# Side-chain swaps in a nanobody against a bacterial CsbD-like protein

The starting design was a 120-residue nanobody (VHH), modelled against a largely helical site on a bacterial CsbD-like domain-containing protein. All structures and outcomes described here were computed, and none was measured.

Target sequence: MNQHQWEGKWDQMKGQLRQTYGDLTDDELESAKGDREELVGRIKEKYGETKETINQKLDEIASKLN

Starting design: QVQLVESGGGMVQPGGSLRLSCAASGFTFFRYGMSWVRRAPGKGPEWVSYIDGFELVVLYADSVKGRFTISRDNAKNTLYLQMNSLKPEDTALYYCAKGKSDPSPELDDWGQGTQVTVSS

In silico complex, binder last:
Amino acid sequence: MNQHQWEGKWDQMKGQLRQTYGDLTDDELESAKGDREELVGRIKEKYGETKETINQKLDEIASKLN
Amino acid sequence: QVQLVESGGGMVQPGGSLRLSCAASGFTFFRYGMSWVRRAPGKGPEWVSYIDGFELVVLYADSVKGRFTISRDNAKNTLYLQMNSLKPEDTALYYCAKGKSDPSPELDDWGQGTQVTVSS
Repeated sequence: MNQHQWEGKWDQMKGQLRQTYGDLTDDELESAKGDREELVGRIKEKYGETKETINQKLDEIASKLN
Repeated sequence: QVQLVESGGGMVQPGGSLRLSCAASGFTFFRYGMSWVRRAPGKGPEWVSYIDGFELVVLYADSVKGRFTISRDNAKNTLYLQMNSLKPEDTALYYCAKGKSDPSPELDDWGQGTQVTVSS
């Protein structure tokens, strides 16, 4: 996997995440710094979904990217 | 300072399964992408799989896709590789490798490796 394909996957991940959770800002995504628990907590705070629902949707995004 | 300790290797028959573990310390585990890399006898290193800190970007080499599953437990600072449908060509020394915090195929640190031998 070359550098271009790696960067493309990361850009796709951010785009998919914001398509699902459109009220997340780029700053909120970048400030989580790989901390999945922090990301889930921010989504729960903004959308009121359960952690289980959020994790299911994040897993679906991961499935689409792979 | 960075320590990566692999375990779970062994000898299995073709078609068998193994689960590798990698205990990480000396850095903030969840901030970094993590990879498995293998080195077969007489060959250079071959990247196997990658998972990011969010567990949203998961990548596999074509040779293992559908058979291997990478995962991580950020609370336990542990990386895993579930290996199913093992083939003799999977025989190698498997390394856990710490990547960058930004998306990159570059690897900063490696463990000592755990041996996987697939033989009839």

Residues were numbered sequentially along each chain, not by an antibody scheme. CDR2 supplied most of the interface. Its F54 lay against target A32, G34, D35, R36 and L39, while L56, V57 and L59 together covered target M1, W6, K9, W10, M13 and L58. Binder Y50 and P105 met target W6, and binder D52 and P103 met target W10.

Each trial made one or more swaps in the binder and was compared with the incumbent, the best design up to that point.

## Trial 1: P105I

P105 in CDR3, which rested against target W6, was swapped for isoleucine. The result was a large predicted loss, and the starting design remained the incumbent. The variant could not be placed reliably, so its contacts were unknown. Proline may have both fitted the tryptophan ring and held the loop in shape.

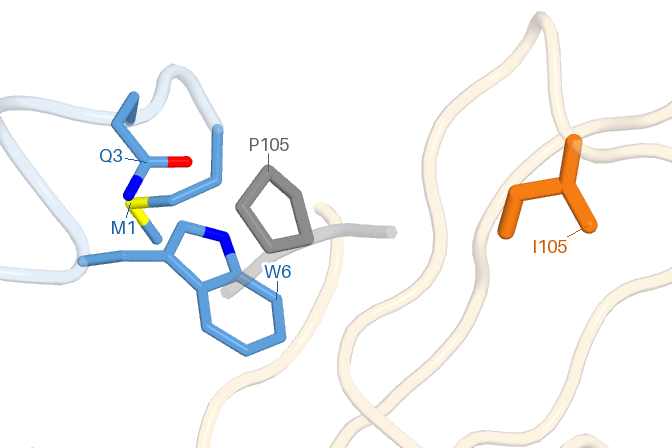
P105I laid onto the earlier design's pose, with the old side chain gray, the new one orange and target M1, Q3 and W6 blue. These views use one predicted model apiece and draw its polar contacts as dashes; a bond that most other predictions lack is treated as absent in the text.

## Trial 2: V57W

Tryptophan replaced V57 in CDR2, which sat among target K9, W10 and M13. The modelled interaction became much weaker, and the swap was dropped. No dependable pose emerged. A space on the helix face that suited valine probably had too little room for an indole ring.

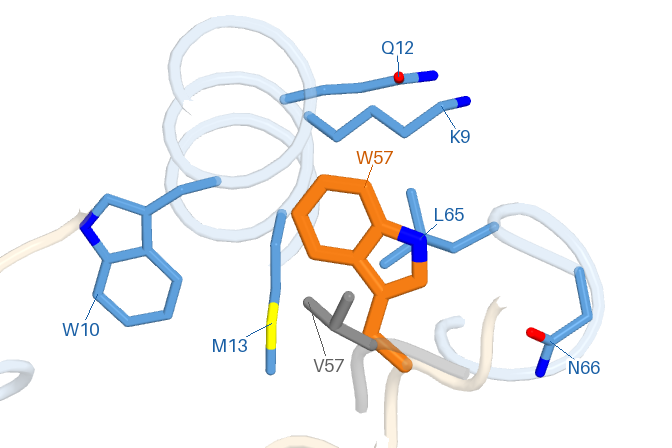
V57W with target K9, W10, Q12, M13, L65 and N66.

## Trial 3: L56E/L59M

Two CDR2 leucines changed together: L56, which touched target M13 and L58, and L59, which touched target M1, W6 and K9. The pair was rejected after a large predicted loss, with the binder's placement uncertain. Putting a charged glutamate against nonpolar side chains was a plausible cause, but neither swap was tested alone.

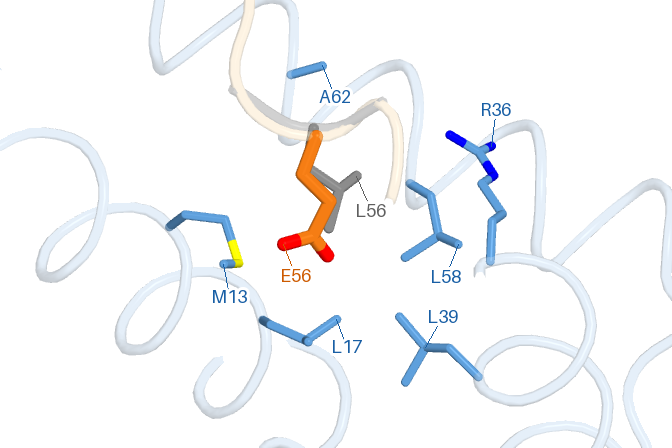
L56E laid onto the earlier design's pose, with target M13, L17, R36, L39, L58 and A62.

## Trial 4: P103T

P103 in CDR3, which lay against target W10, became threonine. This gave a predicted gain, and the variant became the incumbent. T103 only grazed target W6 and W10, but binder Y50 gained a contact with target M1 and a hydrogen bond to target W6. Releasing proline's backbone constraint may have let the surrounding interface settle.

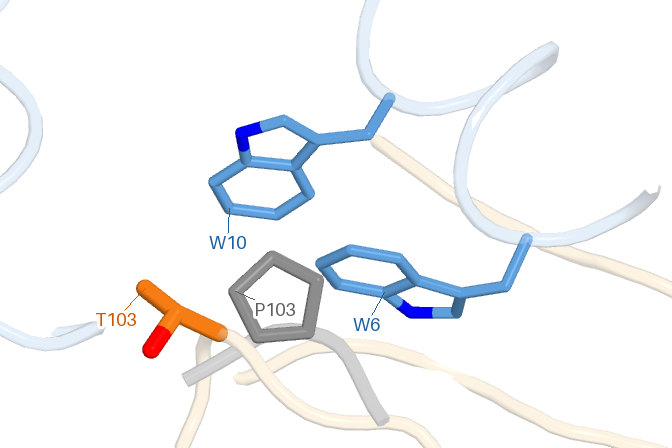
P103T with target W6 and W10, the old binder laid onto the new pose.

## Trial 5: F30S

Serine replaced F30 in CDR1, whose ring leaned on target D35. The modelled interaction grew stronger, and F30S was carried forward with P103T.

S30 formed a hydrogen bond to target D35, and a hydroxyl probably suited that carboxylate better than a nonpolar ring had. Binder R31 also reached target D35, and binder G53 made a backbone hydrogen bond with target R36. Binder F54 gained packing with target M13 but lost it with target L29 and R36.

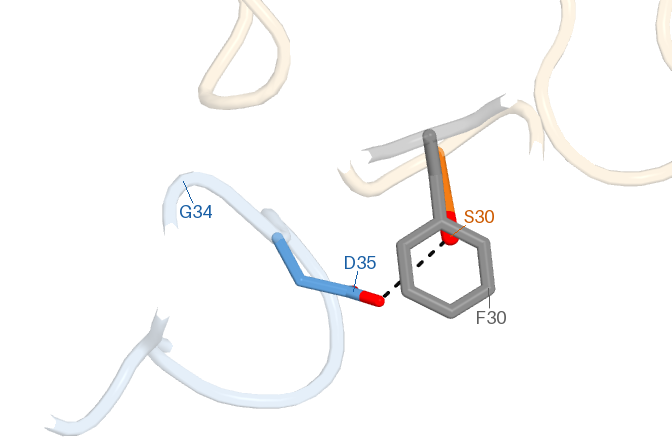
F30S beside target G34 and D35.

## Trial 6: S30R/P105Q

Arginine replaced S30, the hydrogen-bond partner of target D35, and glutamine replaced P105, which by then touched target M1, Q3 and W6. A large predicted loss left the incumbent in place. There was no trustworthy pose to inspect. The earlier P105I result made removal of the proline a suspect, although arginine could also have contributed.

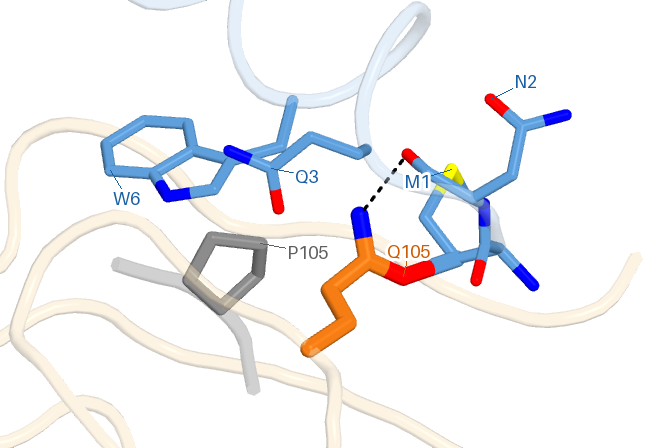
P105Q with target M1, N2, Q3 and W6.

## Trial 7: D102N/T103P

In CDR3, D102, which touched target K33, became asparagine, and T103, which touched target W10, returned to proline. The modelled interaction was essentially unchanged, and the incumbent stayed. N102 kept the contact with target K33 and added a hydrogen bond to its backbone, while P103 met target W6 and W10. Either both swaps mattered little or their effects cancelled.

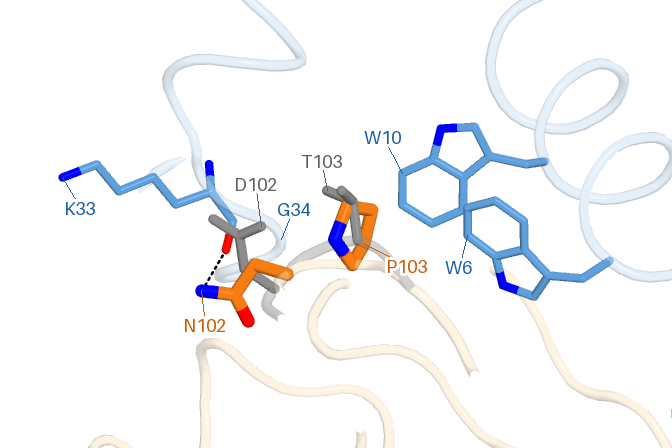
D102N/T103P with target W6, W10, K33 and G34.

## Trial 8: T103P

T103, next to target W10, was swapped for proline with D102 left intact. The predicted loss was large, so threonine was retained. P103 touched target W6 instead, binder D52 lost target W10, and binder D102 lost target K33. Comparison with trial 7 suggested that asparagine at 102 had offset the cost of proline, perhaps through its hydrogen bond to the target backbone.

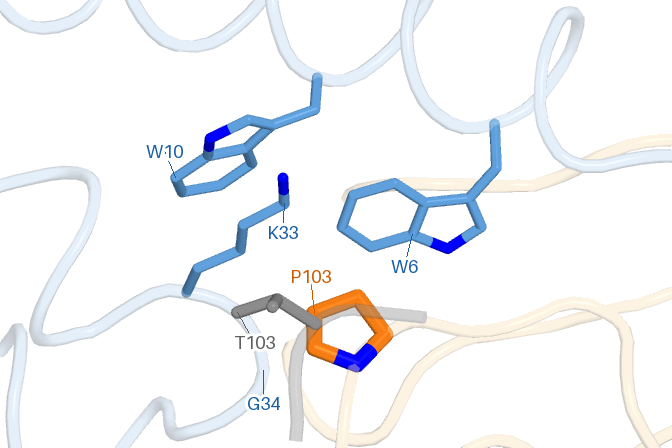
T103P with target W6, W10, K33 and G34.

## Trial 9: P105D

Aspartate took the place of P105, against target M1, Q3 and W6. The modelled interaction weakened sharply, and the variant, which had no reliable placement, was set aside. Nonpolar and charged single replacements had now both fared badly, suggesting that proline's shape or rigidity mattered more than hydrophobicity alone.

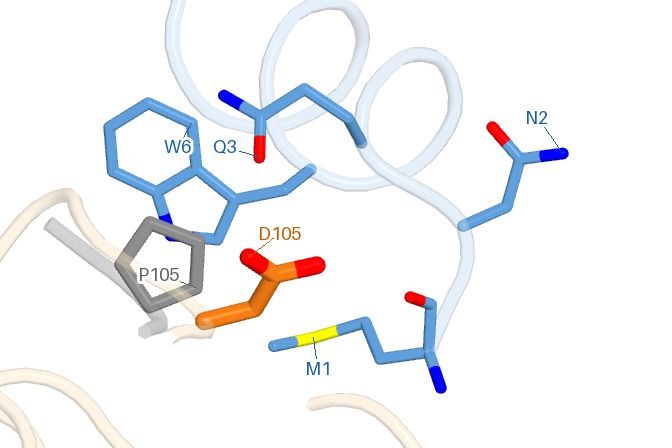
P105D laid onto the earlier design's pose, with target M1, N2, Q3 and W6.

## Trial 10: F54S

F54 in CDR2 touched target W10, M13, A32, G34, D35 and L39, with backbone hydrogen bonds to target G34 and R36. Swapping it for serine brought a predicted loss, and phenylalanine stayed.

S54 reached only target G34 and R36, keeping the bond to the latter. Binder S30 and R31 lost their interactions with target D35, as did binder D52 with target W10. Serine apparently could not fill the ring's space, and new contacts from binder V57 and T103 around target Q3 and W6 did not compensate.

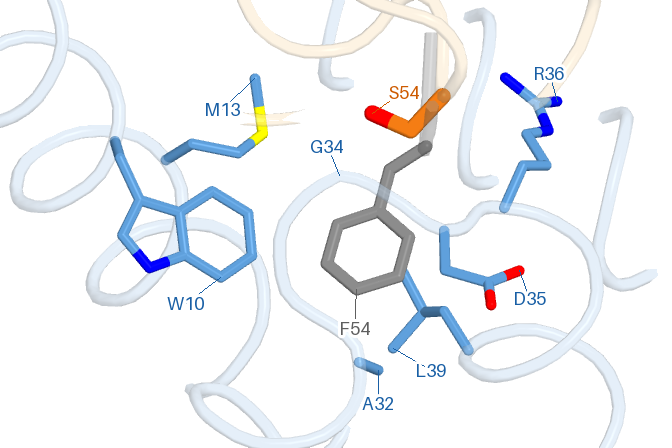
F54S among target W10, M13, A32, G34, D35, R36 and L39.

## Trial 11: V58L/D102S

V58 in CDR2, which touched target N66 and made a backbone hydrogen bond to it, became leucine. D102, beside target K33, became serine. Together they produced a predicted gain, and both entered the incumbent. Binder L58 kept the same interactions as valine, while S102 only brushed target W10, K33 and G34. These contacts did not explain the gain, and neither swap could be credited separately.

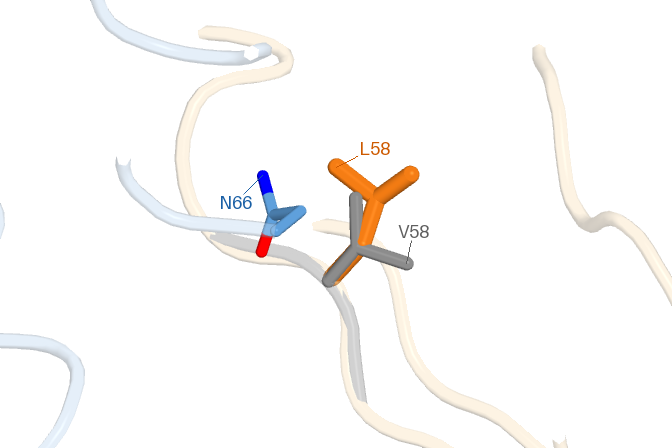
V58L beside target N66.

## Trial 12: R31N

R31 in CDR1 lay against target K33 and D35, its positive charge close to that of the lysine. With asparagine in its place the modelled interaction got weaker, and the swap was discarded. N31 made only marginal contact with either residue, although binder S102 gained packing with target K33. Arginine's reach, and possibly its attraction to the aspartate, seemed to outweigh the repulsion.

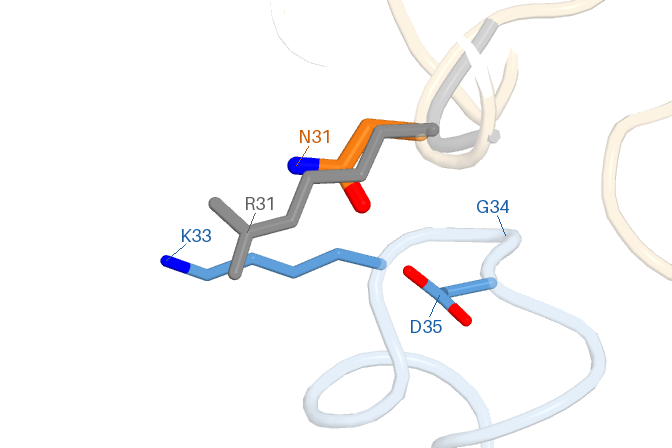
R31N with target K33, G34 and D35.

## Trial 13: Y50M

Methionine replaced Y50 in CDR2, which contacted target M1 and W6 and formed a hydrogen bond to the tryptophan. A predicted loss followed, and the incumbent held. M50 touched both residues but lacked the bond. Binder D52 and V57 gained contact with target W6, and binder S102 with target G34, but this apparently did not make up for tyrosine's ring and hydroxyl.

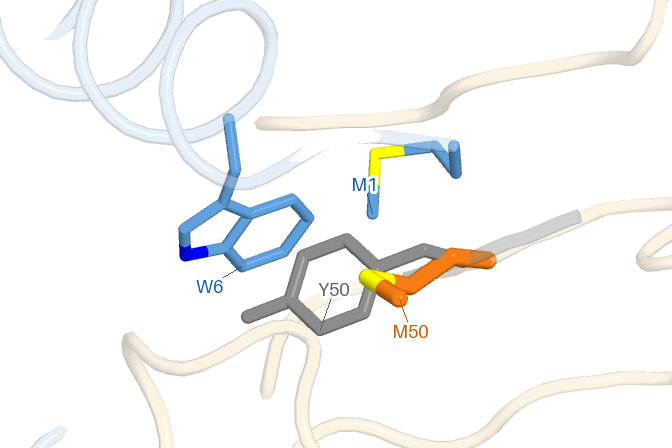
Y50M with target M1 and W6.

## Trial 14: F54Y

F54, lodged between target W10, M13, L39 and the loop around target G34, became tyrosine. Predicted binding stayed about level, and the swap was not adopted. Y54 kept most contacts, lost target M13 and added hydrogen bonds to the backbone of target L29 and G34. Taken with F54S, this suggested that the aromatic ring mattered most and the added bonds offered little net benefit.

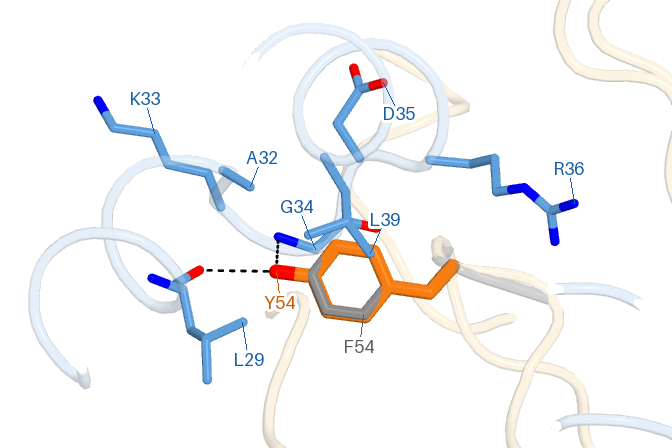
F54Y among target L29, A32, K33, G34, D35, R36 and L39.

## Trial 15: Y50R

Y50, which touched target M1 and was hydrogen-bonded to target W6, was swapped for arginine. The modelled interaction weakened, so tyrosine remained. R50 contacted both residues without the bond, and binder P105 lost target M1. Binder L58 gained a backbone hydrogen bond to target K9, and binder S102 reached target G34. As with methionine, a flexible chain seemed a poor substitute for a rigid, hydrogen-bonding ring.

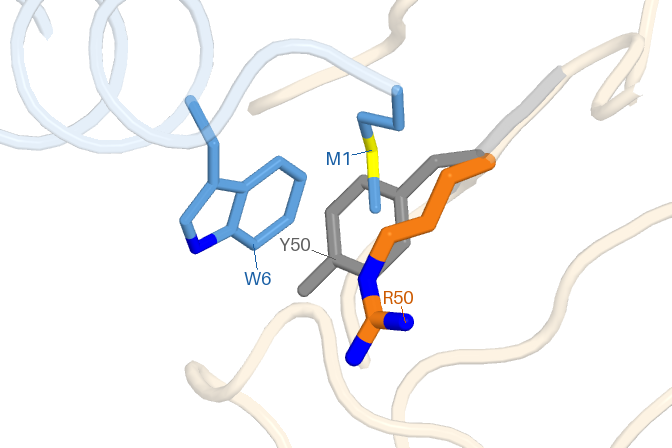
Y50R with target M1 and W6.

## Trial 16: V57T/S102T

Threonine replaced both V57, which sat against target K9, W10 and M13, and S102, which lightly touched target W10, K33 and G34. The outcome was a large predicted loss, and neither swap was kept. The complex could not be modelled with confidence. Threonine resembles valine in size, so a hydroxyl in a mostly nonpolar site was a possible cause, but an effect of S102T could not be excluded.

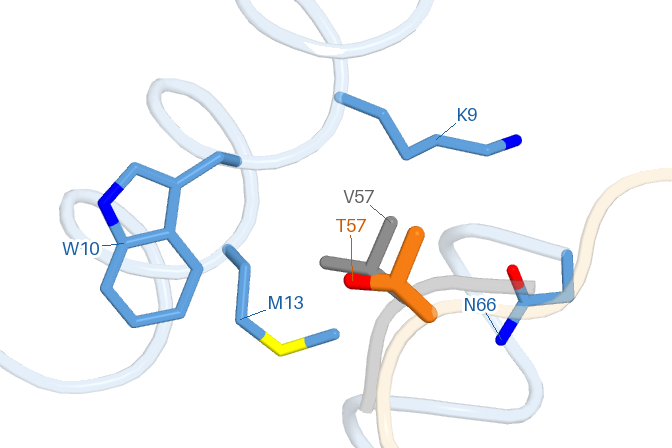
V57T with target K9, W10, M13 and N66.

## Final design: F30S/V58L/D102S/P103T

The best design overall was the incumbent from trial 11. It showed a large predicted gain over the start, and its interface was modelled with confidence.

Final sequence: QVQLVESGGGMVQPGGSLRLSCAASGFTFSRYGMSWVRRAPGKGPEWVSYIDGFELVLLYADSVKGRFTISRDNAKNTLYLQMNSLKPEDTALYYCAKGKSSTSPELDDWGQGTQVTVSS

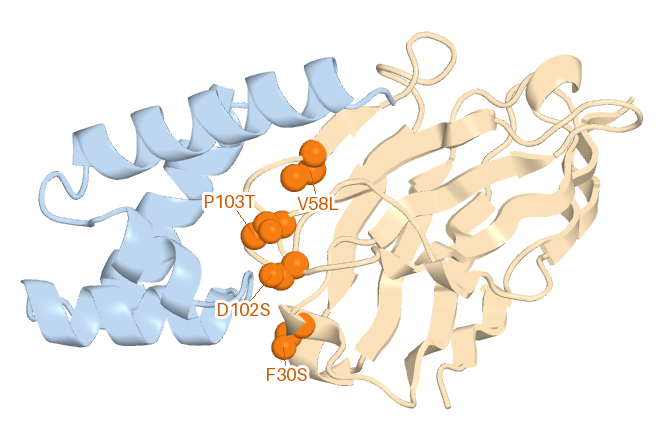
The whole final complex, with the target pale blue, the binder pale orange and the side chains that differ from the start as orange spheres.

## What the predictions favored

The predictions favored a largely nonpolar CDR2 surface over target W6, W10 and M13, with aromatic residues at binder positions 50 and 54. Position 54 accepted phenylalanine or tyrosine beside the target G34 loop. Position 50 did best with tyrosine, hydrogen-bonded to target W6. Compact, nonpolar V57 and leucines at 56 and 59 completed this surface, although the leucines were only changed as a pair.

Around that core, the favored binder had serine at 30 to bond with target D35, the long arginine at 31, and proline at 105 against target M1, Q3 and W6. Threonine was preferred at 103, where proline matched it only alongside N102. Leucine at 58 and serine at 102 were supported only in combination.

The predictions argued against replacing P105, adding a bulky ring at 57, shrinking 54 or 31, and putting flexible chains at 50. Charge at 56 and polarity at 57 also looked unfavorable, though that evidence came from paired swaps.